# Designing a nanobody against ribosomal protein uL22

The target is large ribosomal subunit protein uL22 from Katanobacteria, possibly a single domain of it: MNEATVLGKYIRISPTKLGRSADLIRGIKVTEAKRRLEFAGNKSAEILLKRVNDGVSNAKNKGLKEENLLVKEVLIGPGPSAKRIRAGAQGRAKRILKKTSQLFIRLEELT

The starting nanobody, numbered sequentially like the target, is: QVQLVESGGRLVQTGGSLRLSCAASGDTFSINVTGWFRQAPGKEREFVAAIFASDDYTYYADSVAGRFTISRDNAKNTVALQMNSLKPEDTAIYYCAAFVLIRGGRAYGYWGQGTQVTVSS

Predicted starting complex, target first:
Amino acid sequence: MNEATVLGKYIRISPTKLGRSADLIRGIKVTEAKRRLEFAGNKSAEILLKRVNDGVSNAKNKGLKEENLLVKEVLIGPGPSAKRIRAGAQGRAKRILKKTSQLFIRLEELT
Amino acid sequence: QVQLVESGGRLVQTGGSLRLSCAASGDTFSINVTGWFRQAPGKEREFVAAIFASDDYTYYADSVAGRFTISRDNAKNTVALQMNSLKPEDTAIYYCAAFVLIRGGRAYGYWGQGTQVTVSS
């Protein structure tokens, strides 16, 4: 199969934020997807770009050519949440829920 | 190493229902995502549905949302696709695929042989 797949289990960003960056890149060439993520420049785009680059590296190890790759699926689901405790007003402890994501990316060669 | 066997594909009438099954064997505890894909004659293989093993979170292609349901039965190492309100454009070979995390975020995909679904008018 002329594909490369990436999985992420504990990505420290909310699924909503990561989903916005994923919307930029579905269905297009990987080279263009990387340009869009670089231009966006926010934390979500940086995270997704790193994972796309992992996929490109996996594809190259299989002998696939980056210029021929499409971003076929980018699926994002909730991951386990991390709880944080912060000082609140007047010394009160405050719990903050830090969301995480799980991620699936599939790249496929056009040829 | 994971082996996948699809079953349940057959001829059905428009508006009918069909349940596909994907039986997994081998290193099934390593599976992170299981999905269904389909390929109609002369078309590229397309994503249909996926389920994440960690929490059974599901994802559907827009073309099947509301009509198809993916589910997992851990006791039997199976993943099912319930297909309702079938249309002729759902005619395809349906493939089960399982994706296993290996190293550095990379994953390996195992694919079944496919099962034919034909929806007649």

All structures and binding effects described here are computed, and none is measured.

## CDR3 and the target's N-terminal strand

Trial 1. How does V100I/L101I, in the binder's CDR3, compare with the starting design, our first template?

Result: The modelled interface deteriorates. Binder Ile100 only grazes target Leu7, as valine does, and Ile101 keeps leucine's contacts with target Leu7 and Lys9. Elsewhere, binder Ala107 reaches target Val6, while binder Phe52 loses target Phe104. Isoleucine's branch near the backbone may nudge the loop, but neither substitution can be singled out. The template stays.

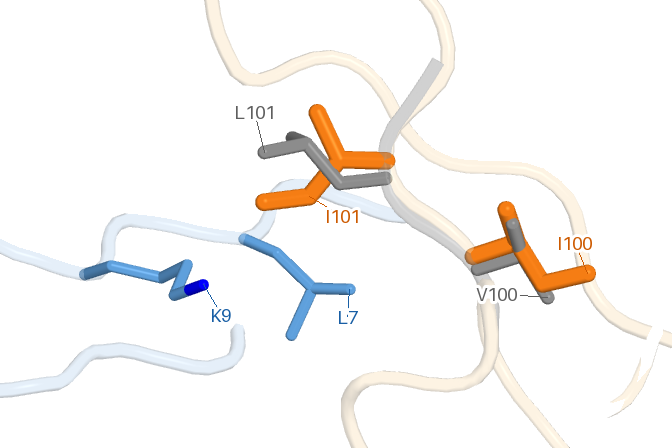
V100I/L101I near target Leu7 and Lys9, with old side chains gray, new ones orange and target residues blue. The close-ups each come from a single predicted structure, whose polar contacts are dashed; a bond that most other predictions lack is treated as absent in the text.

Trial 2. What happens with R103S/Y108D, also in CDR3?

Result: Predicted affinity rises, and this variant becomes the template. Neither binder position touches the target steadily before or after, and binder Leu101 even loses target Lys9, so the contacts do not explain the gain. One possibility is that removing a positive charge and adding a negative one suits a target rich in lysine and arginine.

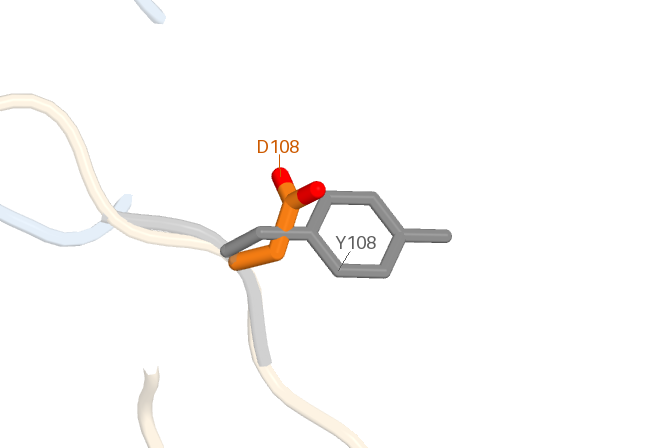
Y108D, with no target residue close enough to be drawn.

Trial 3. What does V33S/G105P do, spanning CDR1 and CDR3?

Result: It is strongly disfavored by the calculation, which finds no reliable binding pose. In the template, binder Val33 rests against target Phe104, and binder Gly105 forms a backbone hydrogen bond with target Leu7. Serine gives up a nonpolar surface, while proline lacks an amide hydrogen and restricts the loop's shape. Either could be responsible.

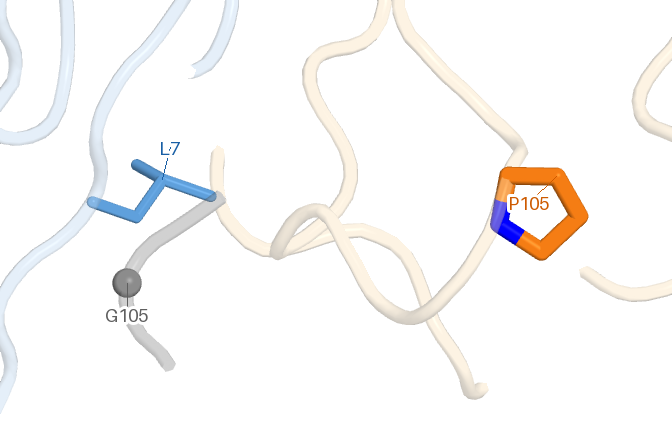
G105P, laid onto the template's pose, beside target Leu7.

Trial 4. How does the CDR3 pair R106I/G109E fare?

Result: It scores below the template. Binder Ile106 keeps arginine's contact with Asn58 on the target's helix and adds target Asp54. Binder Glu109 hydrogen-bonds to target Thr5, but places a negative charge near target Glu3, which glycine only brushes. Binder Trp111, in the framework, loses its hold on Glu3. Charge repulsion may outweigh the new contacts.

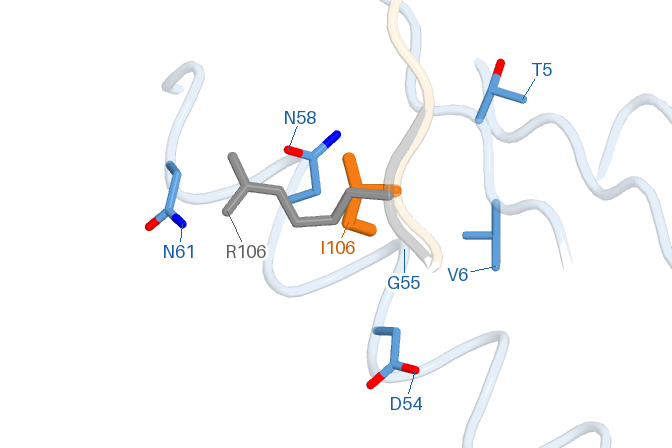
R106I with target Thr5, Asp54, Asn58 and Asn61.

Trial 5. What follows from R106L/A107M, at adjacent CDR3 positions?

Result: Predicted affinity falls sharply, and the pose shifts. Binder Leu106 still meets target Asn58. Binder Met107 keeps alanine's backbone hydrogen bond with target Thr5 and its packing against Thr5 and Leu7, and extends to target Val6 and Phe104. More contact need not mean a better fit: methionine may be too large where the loop runs against the strand, though the loss of arginine could also matter.

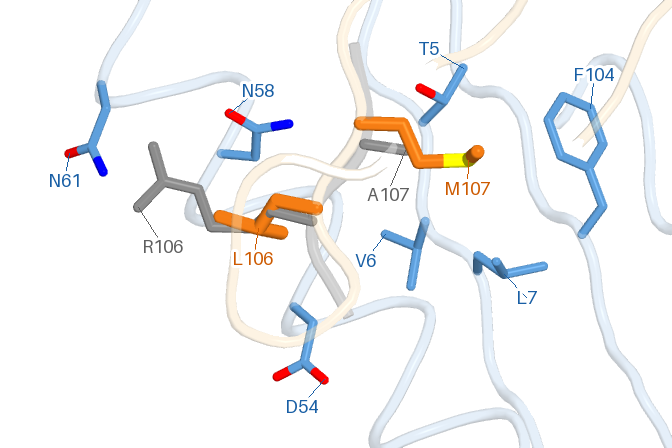
R106L/A107M among target Thr5, Val6, Leu7, Asn58 and Phe104.

## The target's sheet and its flanks

Trial 6. What is the effect of Y59E/R106N, in CDR2 and CDR3?

Result: The modelled interface deteriorates severely, leaving no dependable pose. In the template, binder Tyr59 hydrogen-bonds to target Arg26 and lies against target Leu75, while binder Arg106 touches target Asn58. Glutamate might pair with Arg26, but it cannot replace a ring over a leucine. The shorter asparagine at 106 may contribute too.

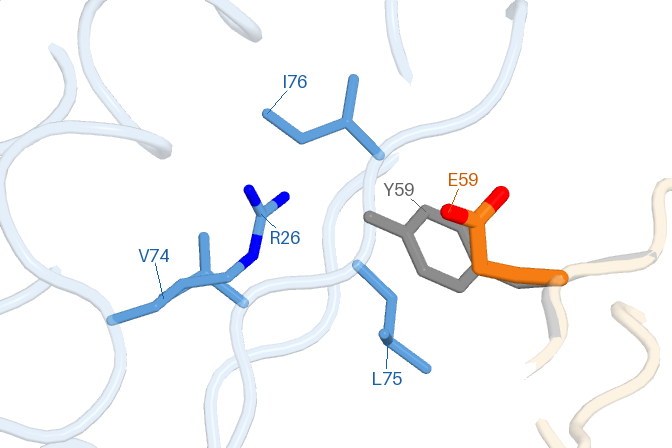
Y59E, laid onto the template's pose, near target Arg26, Val74, Leu75 and Ile76.

Trial 7. How does the design respond to Y57N/F99I, in CDR2 and CDR3?

Result: It scores far below the template and cannot be placed on the target with confidence. Binder Tyr57 normally covers target Gly77 and Pro78, and binder Phe99 lies across target Thr5, Phe104 and Arg106. Flat rings suit glycine, proline and exposed sheet surfaces, so the smaller replacements probably leave these patches poorly covered.

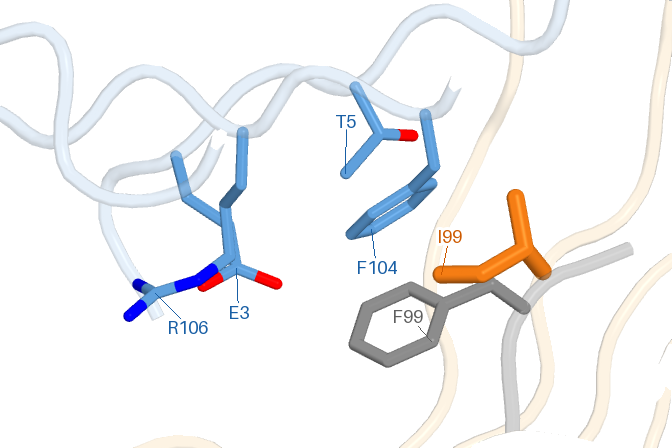
F99I with target Glu3, Thr5, Phe104 and Arg106.

Trial 8. What comes of L101R/G109L in CDR3?

Result: The pair is predicted to diminish binding greatly, and no convincing pose emerges. In the template, binder Leu101 sits against target Leu7, and binder Gly109 skims target Glu3. Arginine would bring charge to a nonpolar contact near target Lys9, while leucine at 109 may crowd the strand or strain the loop.

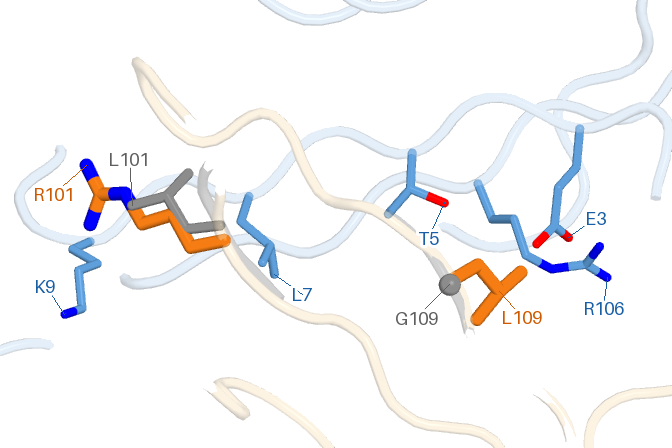
L101R/G109L, laid onto the template's pose, near target Glu3, Thr5, Leu7 and Lys9.

Trial 9. How does F99L/R106H, again in CDR3, compare?

Result: Predicted affinity falls steeply, with no trustworthy pose. Leucine keeps binder position 99 nonpolar but lacks the ring that spans target Thr5, Phe104 and Arg106. Histidine at binder 106 has less reach than the arginine that meets target Asn58. As in trial 7, the ring is a suspect, although its loss is not isolated.

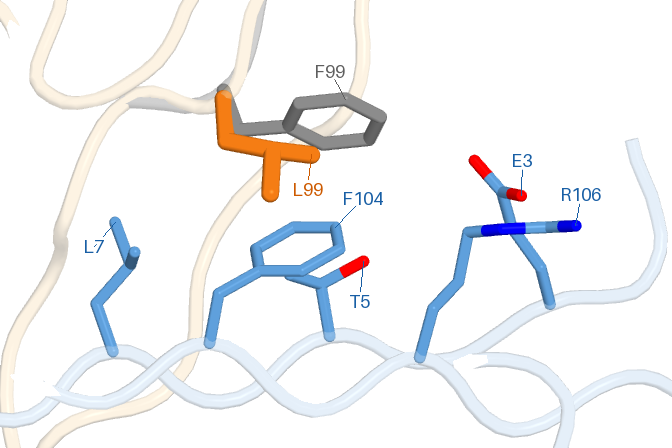
F99L, laid onto the template's pose, with target Thr5, Leu7, Phe104 and Arg106.

Trial 10. What does N32H/G105K bring to CDR1 and CDR3?

Result: It scores about level with the template, which stays. Binder His32 keeps asparagine's contact with target Leu7 and adds Lys9. Binder Lys105 loses glycine's backbone hydrogen bond with Leu7, instead forming a salt bridge with target Asp54 and a hydrogen bond from its backbone to target Asn58. New ties to the helix may offset the lost tie to the strand.

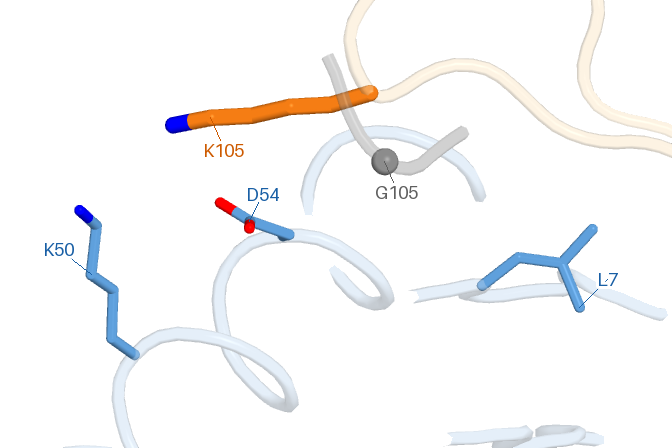
G105K with target Leu7, Lys50 and Asp54.

## Around target Gln102

Trial 11. What happens with F52V/R106N, in CDR2 and CDR3?

Result: The calculation strongly disfavors it and settles on no clear pose. The template's Phe52 leans on target Gln102, and its Arg106 on target Asn58. Both replacements are shorter and may fall short of their partners. R106N also appears in trial 6, so valine cannot be assumed to be the cause.

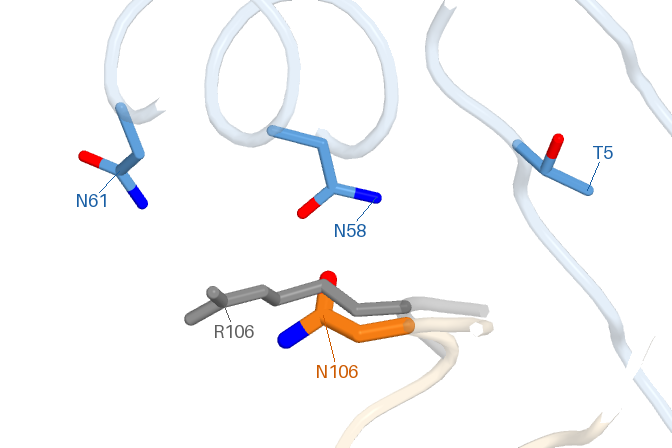
R106N, laid onto the template's pose, near target Thr5, Asn58 and Asn61.

Trial 12. How does N32F/D55E, in CDR1 and CDR2, fare?

Result: Predicted affinity is essentially unchanged. Binder Phe32 extends asparagine's contact with target Leu7 to Gly8, Lys9 and Gln102. The longer Glu55 loses aspartate's hydrogen bond to target Gln102 and only brushes that residue, Pro78 and Pro80. Binder Ser54 now bonds to Gln102 through its backbone instead of its side chain. Gains and losses may cancel, and the template stays.

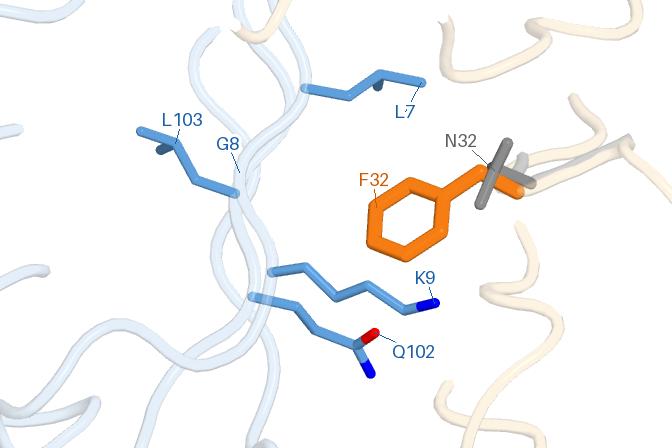
N32F with target Leu7, Gly8, Lys9 and Gln102.

Trial 13. What is the effect of D55I/F99W, in CDR2 and CDR3?

Result: The modelled interface holds steady, so the template stays. Binder Ile55 trades the hydrogen bond with target Gln102 for packing against target Pro78 and Gly79. Binder Trp99 retains phenylalanine's contacts and adds hydrogen bonds to target Glu3 and Thr5. Binder Phe37 and Leu101 also reach target Glu73 and Lys9, respectively. Set beside trials 7 and 9, this suggests that position 99 needs an aromatic ring.

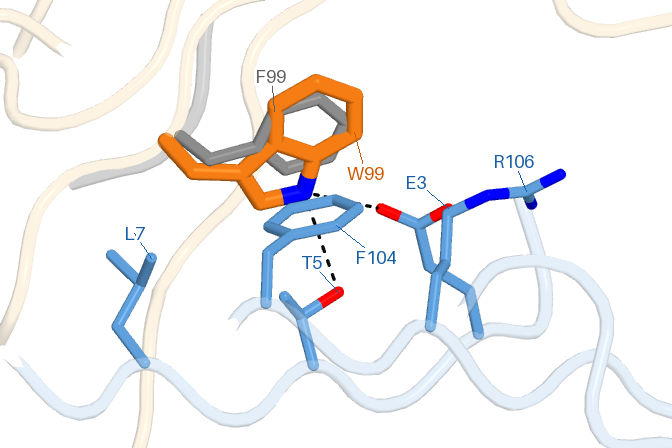
F99W with target Glu3, Thr5, Phe104 and Arg106.

Trial 14. What does the CDR2 pair F52P/S54T do?

Result: The calculation has no real preference, and the template stays. Binder Pro52 keeps only a faint version of phenylalanine's contact with target Gln102. Binder Thr54 loses serine's hydrogen bond to Gln102 and grazes target Lys9. Perhaps in compensation, binder Tyr59 reaches target Gly77 and binder Asp108 forms a salt bridge with target Lys62. A large side chain at 52 therefore seems dispensable.

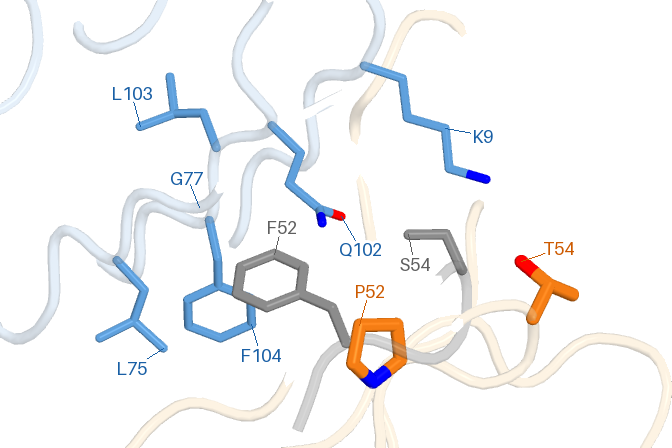
F52P/S54T near target Lys9, Leu75, Gln102 and Phe104.

## The target's Pro78 loop and Leu7 strand

Trial 15. What follows from Y57L/A107R, in CDR2 and CDR3?

Result: The variant scores far below the template, and its pose is uncertain. Leucine removes the flat ring that binder Tyr57 lays over target Gly77 and Pro78. Arginine puts bulk and charge where binder Ala107 nestles against target Thr5 and Leu7. Both explanations agree with earlier trials, and either could apply.

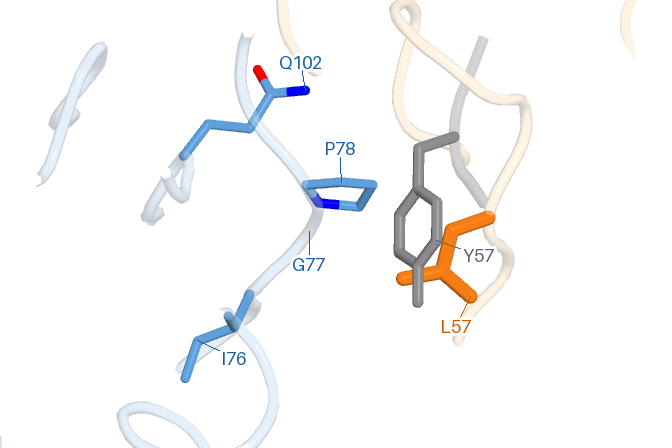
Y57L with target Ile76, Gly77, Pro78 and Gln102.

Trial 16. How does the design respond to S54A/D55N in CDR2?

Result: The pair is predicted to boost binding, and the variant becomes the template. Binder Ala54 gives up serine's hydrogen bond to target Gln102, lightly touching it, Lys9 and Pro80. Binder Asn55 keeps aspartate's bond to Gln102 and adds one to the backbone of target Pro78. Binder Val33 also gains target Leu7. Unlike aspartate, asparagine can donate a hydrogen bond to a backbone carbonyl, which plausibly helps, although the two substitutions are not tested separately.

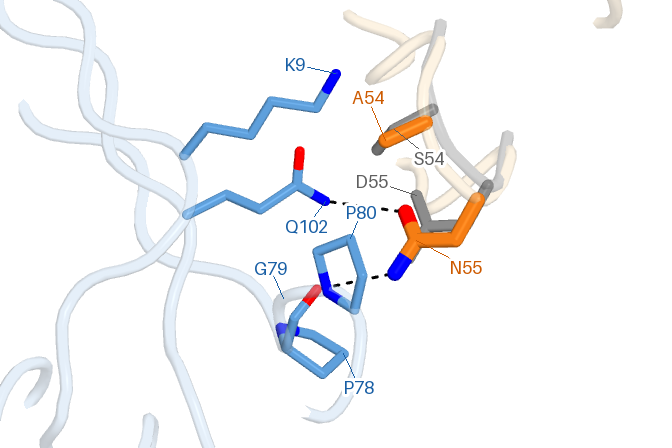
S54A/D55N with target Lys9, Pro78, Gly79, Pro80 and Gln102.

Trial 17. What comes of V33L/G105L, in CDR1 and CDR3?

Result: Predicted affinity stays about the same, and the template is kept. Binder Leu33 retains valine's contact with target Phe104 but loses Leu7. Binder Leu105 preserves glycine's backbone hydrogen bond with Leu7, and its side chain meets target Leu7 and Arg51. Binder Ala107 adds a backbone hydrogen bond to target Thr5. Position 105 appears to have room for a side chain, so proline's backbone constraint or the polar Ser33 better explains trial 3.

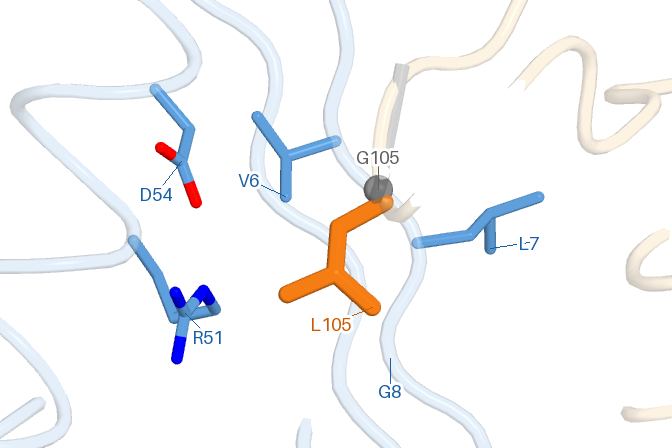
G105L with target Val6, Leu7, Arg51 and Asp54.

Trial 18. How does Y57R/F99I, in CDR2 and CDR3, compare?

Result: The modelled interface deteriorates badly, with no credible pose. As in trial 7, the binder loses both the Tyr57 ring over target Gly77 and Pro78 and the Phe99 ring over target Thr5, Phe104 and Arg106. A long, charged arginine does not rescue the pairing with Ile99, presumably because it cannot supply the same packing.

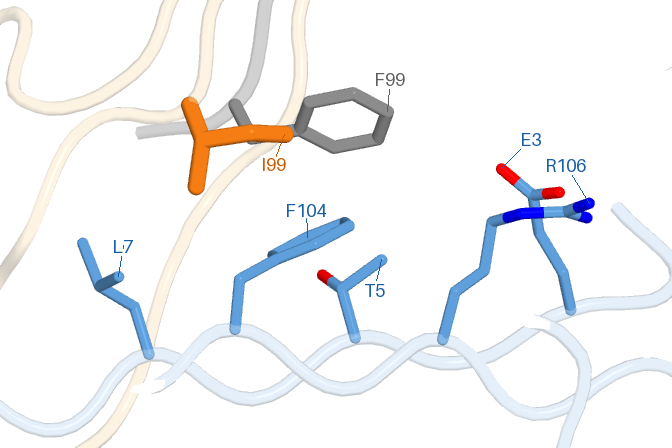
F99I with target Thr5, Leu7, Phe104 and Arg106.

## What the target wants from a binder

The best design comes from trial 16, carries S54A/D55N/R103S/Y108D and scores far above the start: QVQLVESGGRLVQTGGSLRLSCAASGDTFSINVTGWFRQAPGKEREFVAAIFAANDYTYYADSVAGRFTISRDNAKNTVALQMNSLKPEDTAIYYCAAFVLISGGRADGYWGQGTQVTVSS

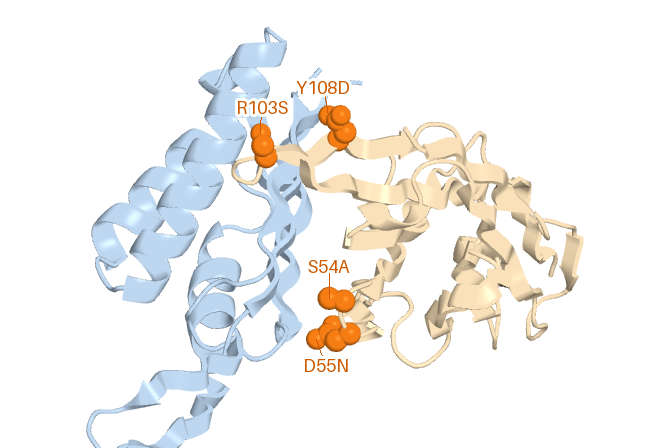
The final complex, with the target pale blue, the binder pale orange and side chains that differ from the start as orange spheres.

The predictions favor aromatic rings spread across the target's sheet: Phe or Trp at binder 99 over target Thr5, Phe104 and Arg106, Tyr57 over target Gly77 and Pro78, and Tyr59 at target Leu75 and Arg26. They also favor CDR3 bonding backbone to backbone with target Thr5 and Leu7, with a small Ala107 and Gly109. Nonpolar side chains at binder 33 and 101 suit target Phe104 and Leu7.

At the edges, the calculation prefers binder Ala54 with Asn55, whose amide links target Pro78 and Gln102, and Ser103 with Asp108, for reasons the contacts leave open. It also favors keeping binder Arg106 beside target Asn58, since every variant replacing it scores lower. The framework contributes throughout the final interface: binder Glu44 pairs with target Lys72, Phe47 covers target Glu73 and Leu75, and Trp111 holds target Glu3.

The predictions argue against removing the rings at binder 57, 59 and 99, enlarging 107, placing an acid near target Glu3, or combining serine at 33 with proline at 105. Binder positions 32, 52 and 105 accept some quite different side chains without a predicted gain. Because every trial changes two residues, these preferences for single positions remain inferences.